User: The target is a histidine kinase/HSP90-like ATPase domain-containing protein from a Clostridiales bacterium, possibly just one domain of it: MLNQPAEISLKVPAEREYALVIRTALGGVSVLKNLDVDAMDDLRTAADEAFDCLMHQSRKARTVEMQVYDSATHLTVVFQADLDPDAAQDCPDITEISRAVLETLVAQADLSLCSCGCVSKITLTLPKAVAQLA

The starting design is a 94-residue minibinder: RILRAVIKADDVDELIEELIEEYENHGFELVSVRLREGHPKANTVYTLESEDGEDVVRIYPMEDGVVVIIDSYYGEDAEEVILELEDYEVKYRV

The two are predicted to dock like this:
Amino acid sequence: MLNQPAEISLKVPAEREYALVIRTALGGVSVLKNLDVDAMDDLRTAADEAFDCLMHQSRKARTVEMQVYDSATHLTVVFQADLDPDAAQDCPDITEISRAVLETLVAQADLSLCSCGCVSKITLTLPKAVAQLA
Amino acid sequence: RILRAVIKADDVDELIEELIEEYENHGFELVSVRLREGHPKANTVYTLESEDGEDVVRIYPMEDGVVVIIDSYYGEDAEEVILELEDYEVKYRV
Repeated sequence: MLNQPAEISLKVPAEREYALVIRTALGGVSVLKNLDVDAMDDLRTAADEAFDCLMHQSRKARTVEMQVYDSATHLTVVFQADLDPDAAQDCPDITEISRAVLETLVAQADLSLCSCGCVSKITLTLPKAVAQLA
Repeated sequence: RILRAVIKADDVDELIEELIEEYENHGFELVSVRLREGHPKANTVYTLESEDGEDVVRIYPMEDGVVVIIDSYYGEDAEEVILELEDYEVKYRV
């Protein structure tokens, strides 16, 4: 439940070159939120998969927006695609593969469909370590 | 370059042992077996690296198979292991 404003919001063109921008921003977030190295790697890998999933569907995405939400118990990263209903493309459906990959990389992955049947939003949720008392 | 493979298996432990053995036959070394506390689906991740460290293979157990994620510059040797699997249903993407 996301009742607070996003701590970070970043919108990029839905183009492969901009995956680097997303990875870099999440690298910085990971450091600021004290994620361990393995969690950082898993999160960045999940972000790459989410970005790739949103770009490779029967409808072209124009932009992808990443929003980061930080709470006391969870870090939540939301990717939302601006899908062009009039711009079809010939792409294999990879949603099943992406779901499996995302679900193994993060604690919870939710893929939301638009009325067009494409995935329009991917929500990744990571629990925070409550027992860190160093 | 990221290759992703979802491999179904009745005996997940046997598949993992076979994958590790085959990657070692292709010059990879198992460098990490890590436990992920708090992850609801998979608590063990196996990481293999090529000799020069340029290619990384991660094996994530699932309930009825594994997910293999290959992070490499060109990935030919790492991909070959996946393509050579017999008797498994494999779905993969580059």

Where do they meet?

Reply: The binder lays its sheet across a mostly helical site. Binder R34, R36, Y60 and R58 face the target's acidic D38, D41 and D42, while R4 and R93 reach target E49 and D52. Binder V6, V67 and I69 cover a less polar patch that includes target A100, V101, T104 and L105. All structures here are modeled, so every effect on binding is a prediction, not a measurement. Each design is compared with the incumbent, the best so far.

User: Is the binder worse after V67Q/Y92F than at the start?

Reply: Yes, it is predicted to bind worse, and no reliable pose emerges. Binder V67 rests against target A100, V101 and T104, whereas Y92 only grazes target I97. Burying a polar amide in that patch is the likelier problem, though the mutations are not separated.

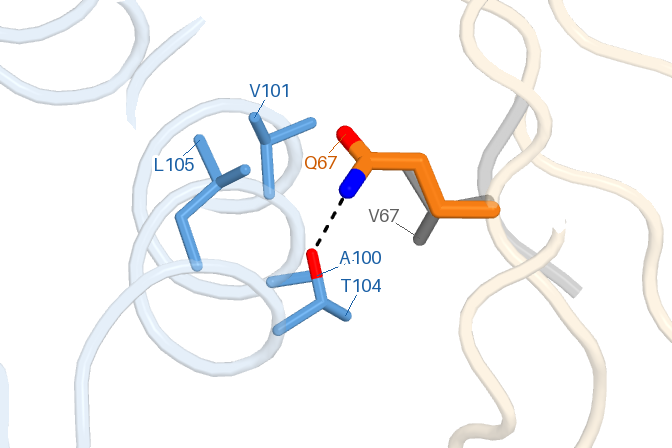
V67Q by target A100, V101, T104 and L105, with the old side chain gray, the new one orange and target residues blue. Each close-up shows one of several predicted models, with close polar atoms joined by dashes; the discussion ignores those that don't recur across predictions.

User: Will M62R let the binder engage the target more strongly?

Reply: Yes, more strongly in the model, and it becomes the incumbent. The methionine on the binder's fourth strand has no lasting contact. Arginine lies against target A100 and hydrogen-bonds to its backbone and to target T104. Its long reach and polar tip apparently outweigh binder I69's lost packing with target T45 and L105.

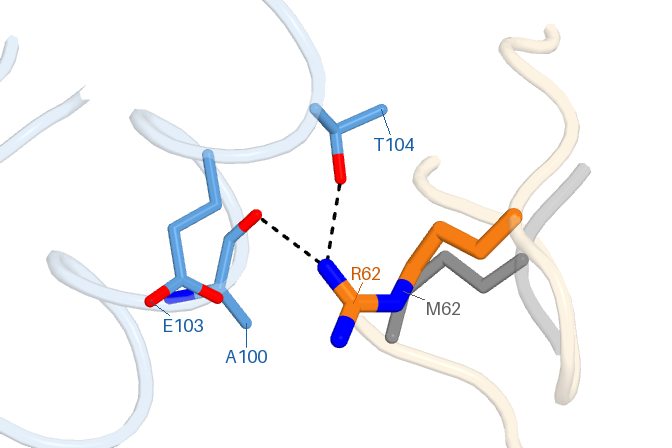
M62R by target A100, E103 and T104.

User: What is your verdict on S32E: a help, a hindrance or neither?

Reply: Neither, by prediction. Binder S32 makes no consistent contact, and glutamate puts a negative charge near target D38. Any repulsion seems too weak to matter, but the mutation is not kept.

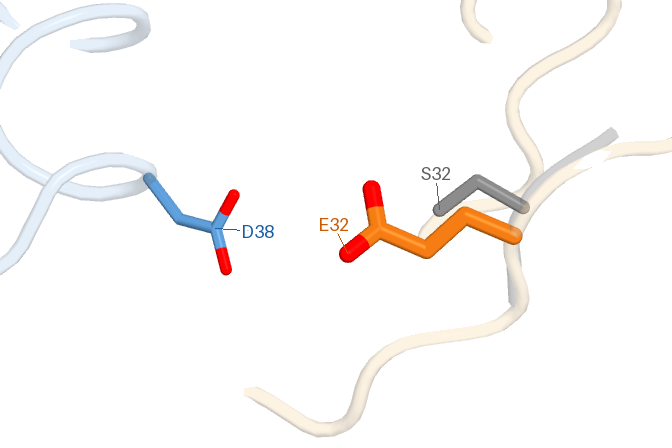
S32E near target D38.

User: Does R34I/Y60L make a worse binder than the incumbent?

Reply: Yes, modeled binding is worse. Binder R34 forms salt bridges with target D38 and D42, and isoleucine loses both. Binder Y60 hydrogen-bonds to target D42 and packs against D42, T104 and L105, while leucine keeps only T104. Neither replacement can pair with a carboxylate, which probably explains the decline.

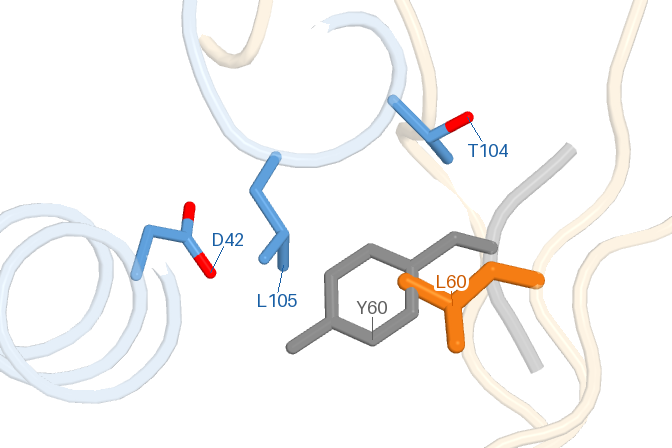
Y60L by target D42, T104 and L105.

User: Will R34L/Y60F strengthen the interaction?

Reply: No, it is expected to weaken it. Binder L34 also loses the salt bridges, and F60, lacking the hydroxyl, touches only target T104. Binder R58 switches from target D41 to D42, but neither that nor the retained ring rescues the design. Polar partners for these acids seem important, though the shares of binder positions 34 and 60 remain unknown.

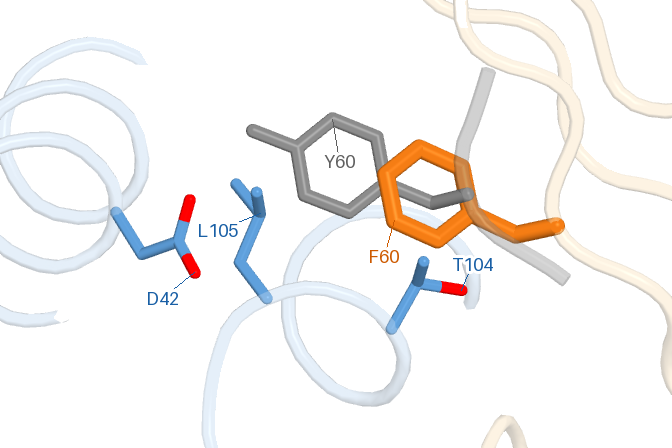
Y60F by target D42, T104 and L105.

User: How would you judge R4N/V67K?

Reply: A large predicted hindrance, with no dependable pose. In the incumbent, binder R4 bridges to target E49 and D52, and V67 sits against target V101 and T104. Asparagine is short and neutral, while lysine brings charge to a largely nonpolar spot. Either could be damaging.

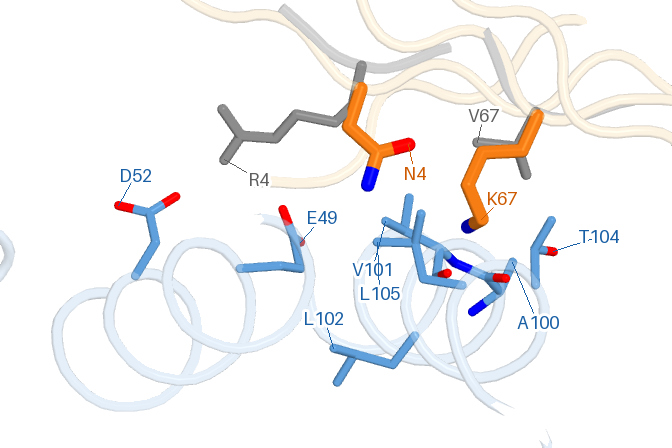
R4N/V67K laid onto the earlier design's pose, near target E49, D52, V101 and T104.

User: Is binding worse after E37L/H39K?

Reply: No, it is computed to be about the same, so the incumbent stays. In this binder loop, E37 leans on target V130, whereas leucine just brushes target P127 and Q132. Binder H39 hydrogen-bonds to the backbone of target E103 and T104; lysine bonds to that of E103 and V106, perhaps an even trade.

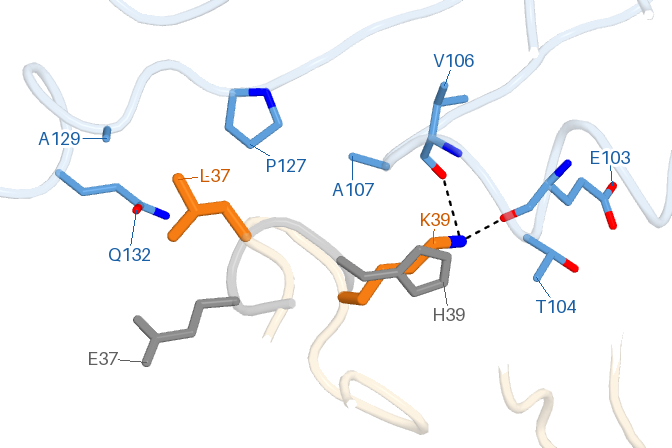
E37L/H39K near target E103, T104, V106, P127 and Q132.

User: Will R4Y/R62Y give a tighter grip?

Reply: No, a looser one is predicted. Binder Y4 hydrogen-bonds to target E49 but cannot reproduce arginine's salt bridges with E49 and D52. Binder Y62 packs against target A100, E103 and T104, exchanging its predecessor's hydrogen bonds for one to E103. Binder R93 also loses target D52, and binder E63 comes close to the like-charged target E103. The added packing seems not to repay the poorer charge matching.

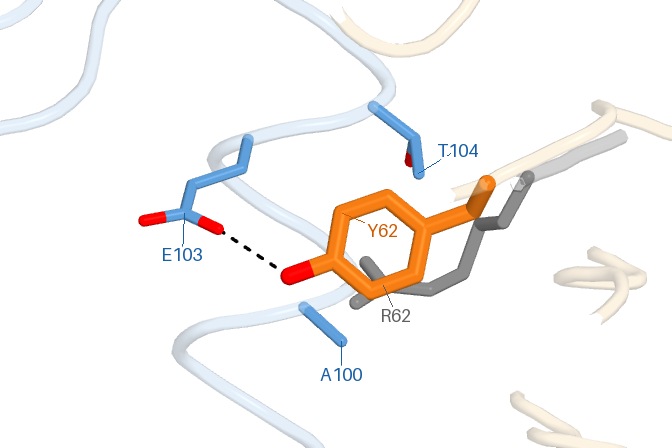
R62Y by target A100, E103 and T104.

User: Is E49V on the binder a help or a hindrance?

Reply: Neither, according to the model. This third-strand position has no stable target contact as glutamate or valine. Binder R58 moves from target D41 to D42 without apparent cost. The incumbent stands.

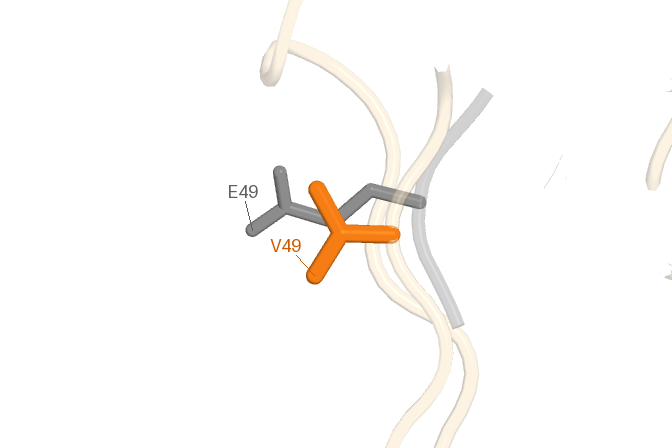
Binder E49V, with no target residue close enough to draw.

User: Does R4F/R62Y leave the binder worse off?

Reply: Yes, far worse in predicted binding. Binder Y62 behaves as before, while F4 lies against target E49 and V101 with no polar bond. This design differs from R4Y/R62Y by one hydroxyl, so the steeper drop suggests that a hydrogen bond to target E49 partly compensates for the missing arginine.

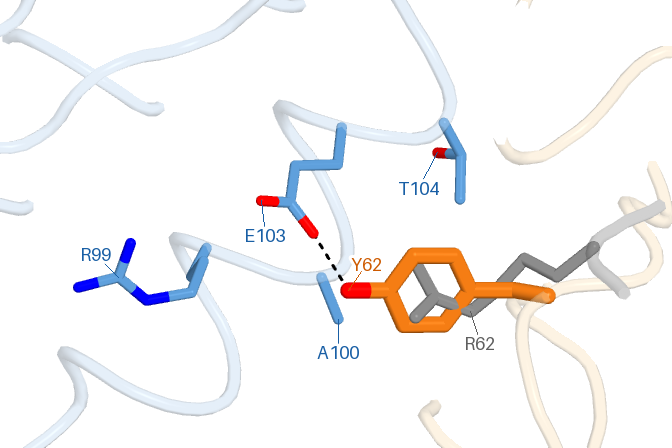
R62Y by target R99, A100, E103 and T104.

User: Will V67I/I69L make it bind more strongly?

Reply: No, about as strongly in the model, and neither mutation is kept. Binder I67 adds target A100 to valine's contacts with V101 and T104. Binder I69 hardly reaches target T45 and V101, while leucine settles against V101 and L105. The patch appears to accept these hydrophobic swaps without rewarding them.

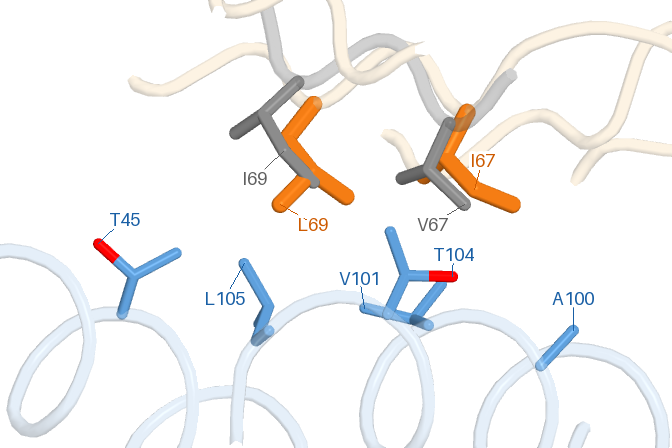
V67I/I69L by target T45, A100, V101, T104 and L105.

User: What is the verdict on R58F/V66I?

Reply: A predicted hindrance. Binder R58 pairs with target D41, but phenylalanine finds no partner, and binder position 66 has none either way. Binder R36 and H39 also lose their bonds to the target T104 backbone. The D41 bridge disappears harmlessly in other designs, so the cost may come from removing a polar, positive side chain from this acidic region.

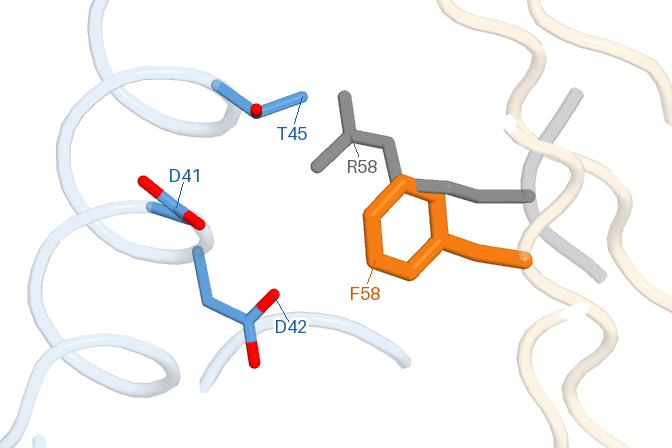
R58F near target D41, D42 and T45.

User: Is the binder worse with H39T?

Reply: No, expected binding is about the same, and the incumbent remains. Threonine gives up histidine's backbone hydrogen bonds and its packing with target T104 and A107. Binder R4 and I69 gain packing against target E49 and T45, respectively. The histidine's contacts appear dispensable.

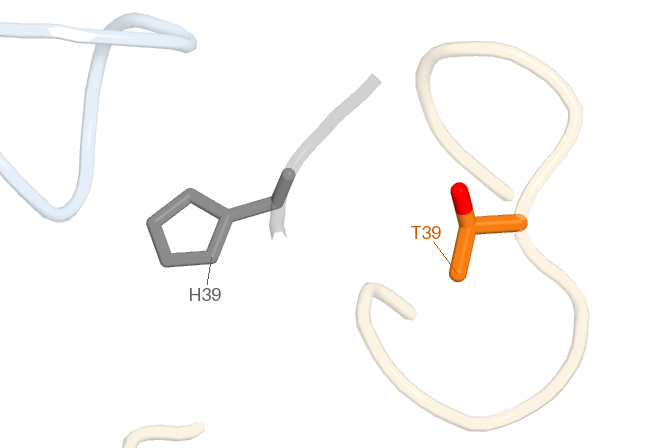
H39T with the old binder laid onto the new pose and no target residue close enough to draw.

User: Will R62N/R93W improve engagement?

Reply: No, it is modeled as about equal and is not adopted. Binder N62 loses the contacts with target A100 and T104. Binder W93 trades a salt bridge with target D52 and packing on I94 and I97 for packing on H56, P92 and I94. The broad ring may offset the losses, but the pair cannot establish that.

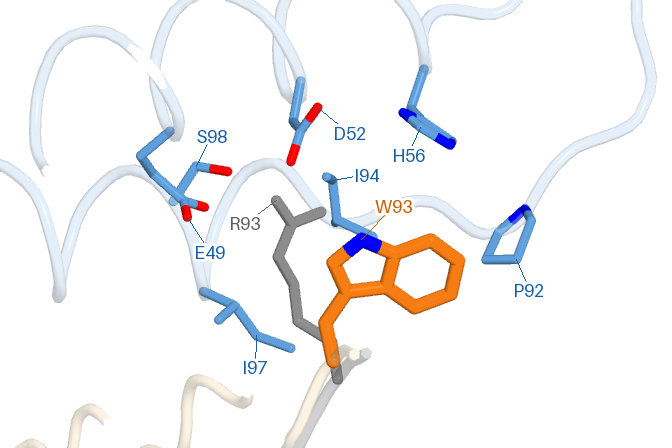
R93W near target D52, H56, P92, I94 and I97.

User: Does H39L/S72G help, hinder or do neither?

Reply: It is predicted to help, and becomes the incumbent. Binder L39 sheds histidine's bonds to target E103 and T104 without a steady replacement here, and binder position 72 makes no contact before or after. Binder I69 regains target T45, while R58 loses target D41. These contacts do not explain the gain, and neither mutation can be credited alone.

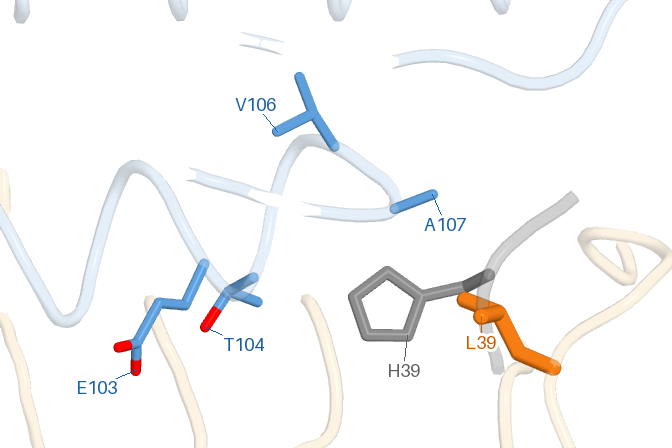
H39L near target E103, T104, V106 and A107.

User: Is R1S/E86D worse than that new incumbent?

Reply: No, its computed binding is better, so both mutations carry forward. Both sit in binder loops, with no sustained target contact in either form, so the interface offers no explanation.

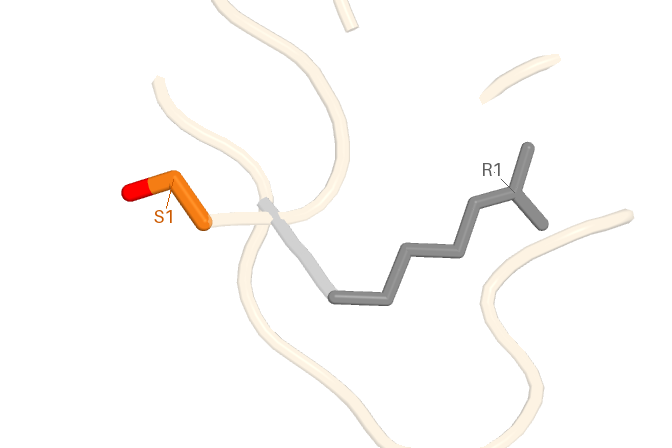
R1S with the old binder laid onto the new pose and no target residue close enough to draw.

User: Will R4Y/R58L let it engage more strongly?

Reply: No, far less strongly by prediction, and the pose shifts. Binder Y4 touches only target V101, giving up the salt bridges with E49 and D52. Binder R58 hydrogen-bonds to target T45 in the incumbent, and leucine makes no contact. Removing two positive charges opposite an acidic surface plausibly unsettles the docking.

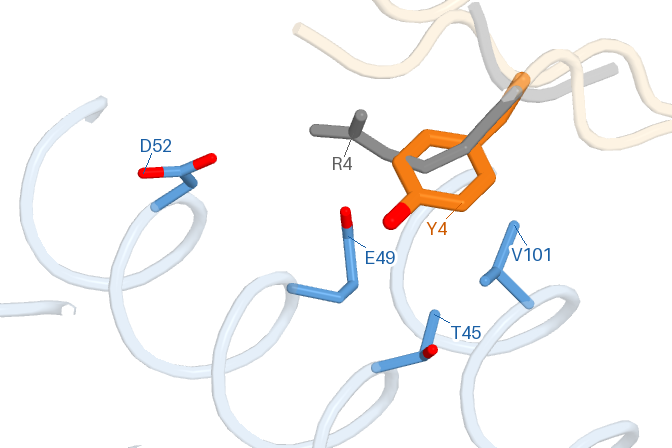
R4Y near target T45, E49, D52 and V101.

User: And your verdict on V6F/R58I?

Reply: A hindrance, in the model. Binder F6 contacts target A100 just as valine does, gaining no partner for its bulk. Binder I58 loses the bond to target T45, and R36 loses one to the target L105 backbone. A new bridge from binder R62 to target E103 does not make up the difference. Losing R58 is again a plausible cause, though the larger ring could contribute.

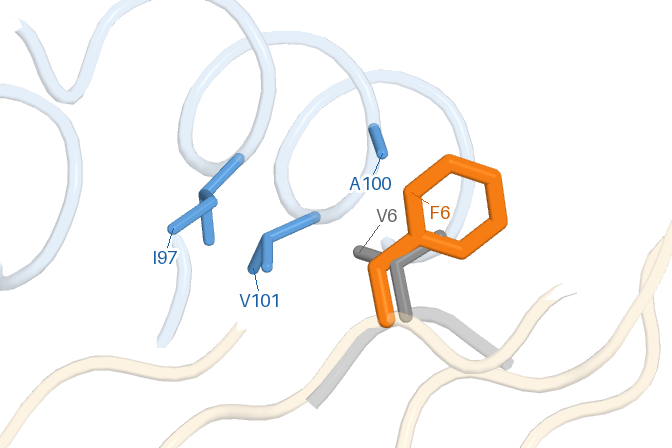
V6F by target I97, A100 and V101.

User: Does V67A/K91N make it bind worse?

Reply: No, predicted binding is about the same, and the incumbent holds. Binder A67 keeps target T104 but loses V101, and N91 rests on target I97 as lysine does. Binder R4 also drops its bridge to target D52. Alongside the other variants, this suggests binder position 67 tolerates a change in size more readily than polarity.

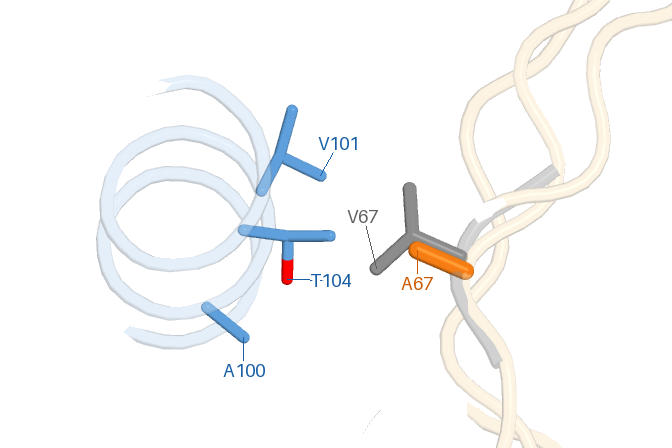
V67A by target A100, V101 and T104.

User: Which design is best overall?

Reply: The one carrying R1S/H39L/M62R/S72G/E86D, which is predicted to bind far better than the start: SILRAVIKADDVDELIEELIEEYENHGFELVSVRLREGLPKANTVYTLESEDGEDVVRIYPREDGVVVIIDGYYGEDAEEVILELDDYEVKYRV

Its interface is confidently modeled, and binder L39 here lies against target A107 and V130. Only M62R has a benefit shown in isolation.

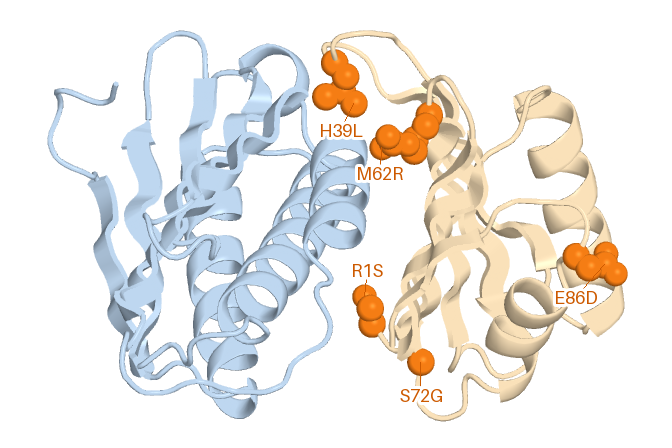
The final complex, with the target pale blue, the binder pale orange and side chains that differ from the start as orange spheres.

User: What does this target want from a binder?

Reply: The predictions favor positive and hydrogen-bonding side chains around a hydrophobic center. Binder R4 serves target E49 and D52, binder R34, R36 and Y60 surround target D42, and binder R58 reaches target T45 or a nearby acid. Arginine at binder position 62 adds bonds to target A100 and T104. In the center, aliphatic residues at binder positions 6, 67 and 69 suit target A100, V101, T104 and L105. Binder position 39 accepts varied side chains, and R93, which also pairs with the acids, may be replaceable.

The predictions disfavor polar or charged residues at binder position 67, losing R4, and hydrophobic replacements for R34, R58 or Y60. Those warnings come from paired mutations, so each position's individual weight is uncertain.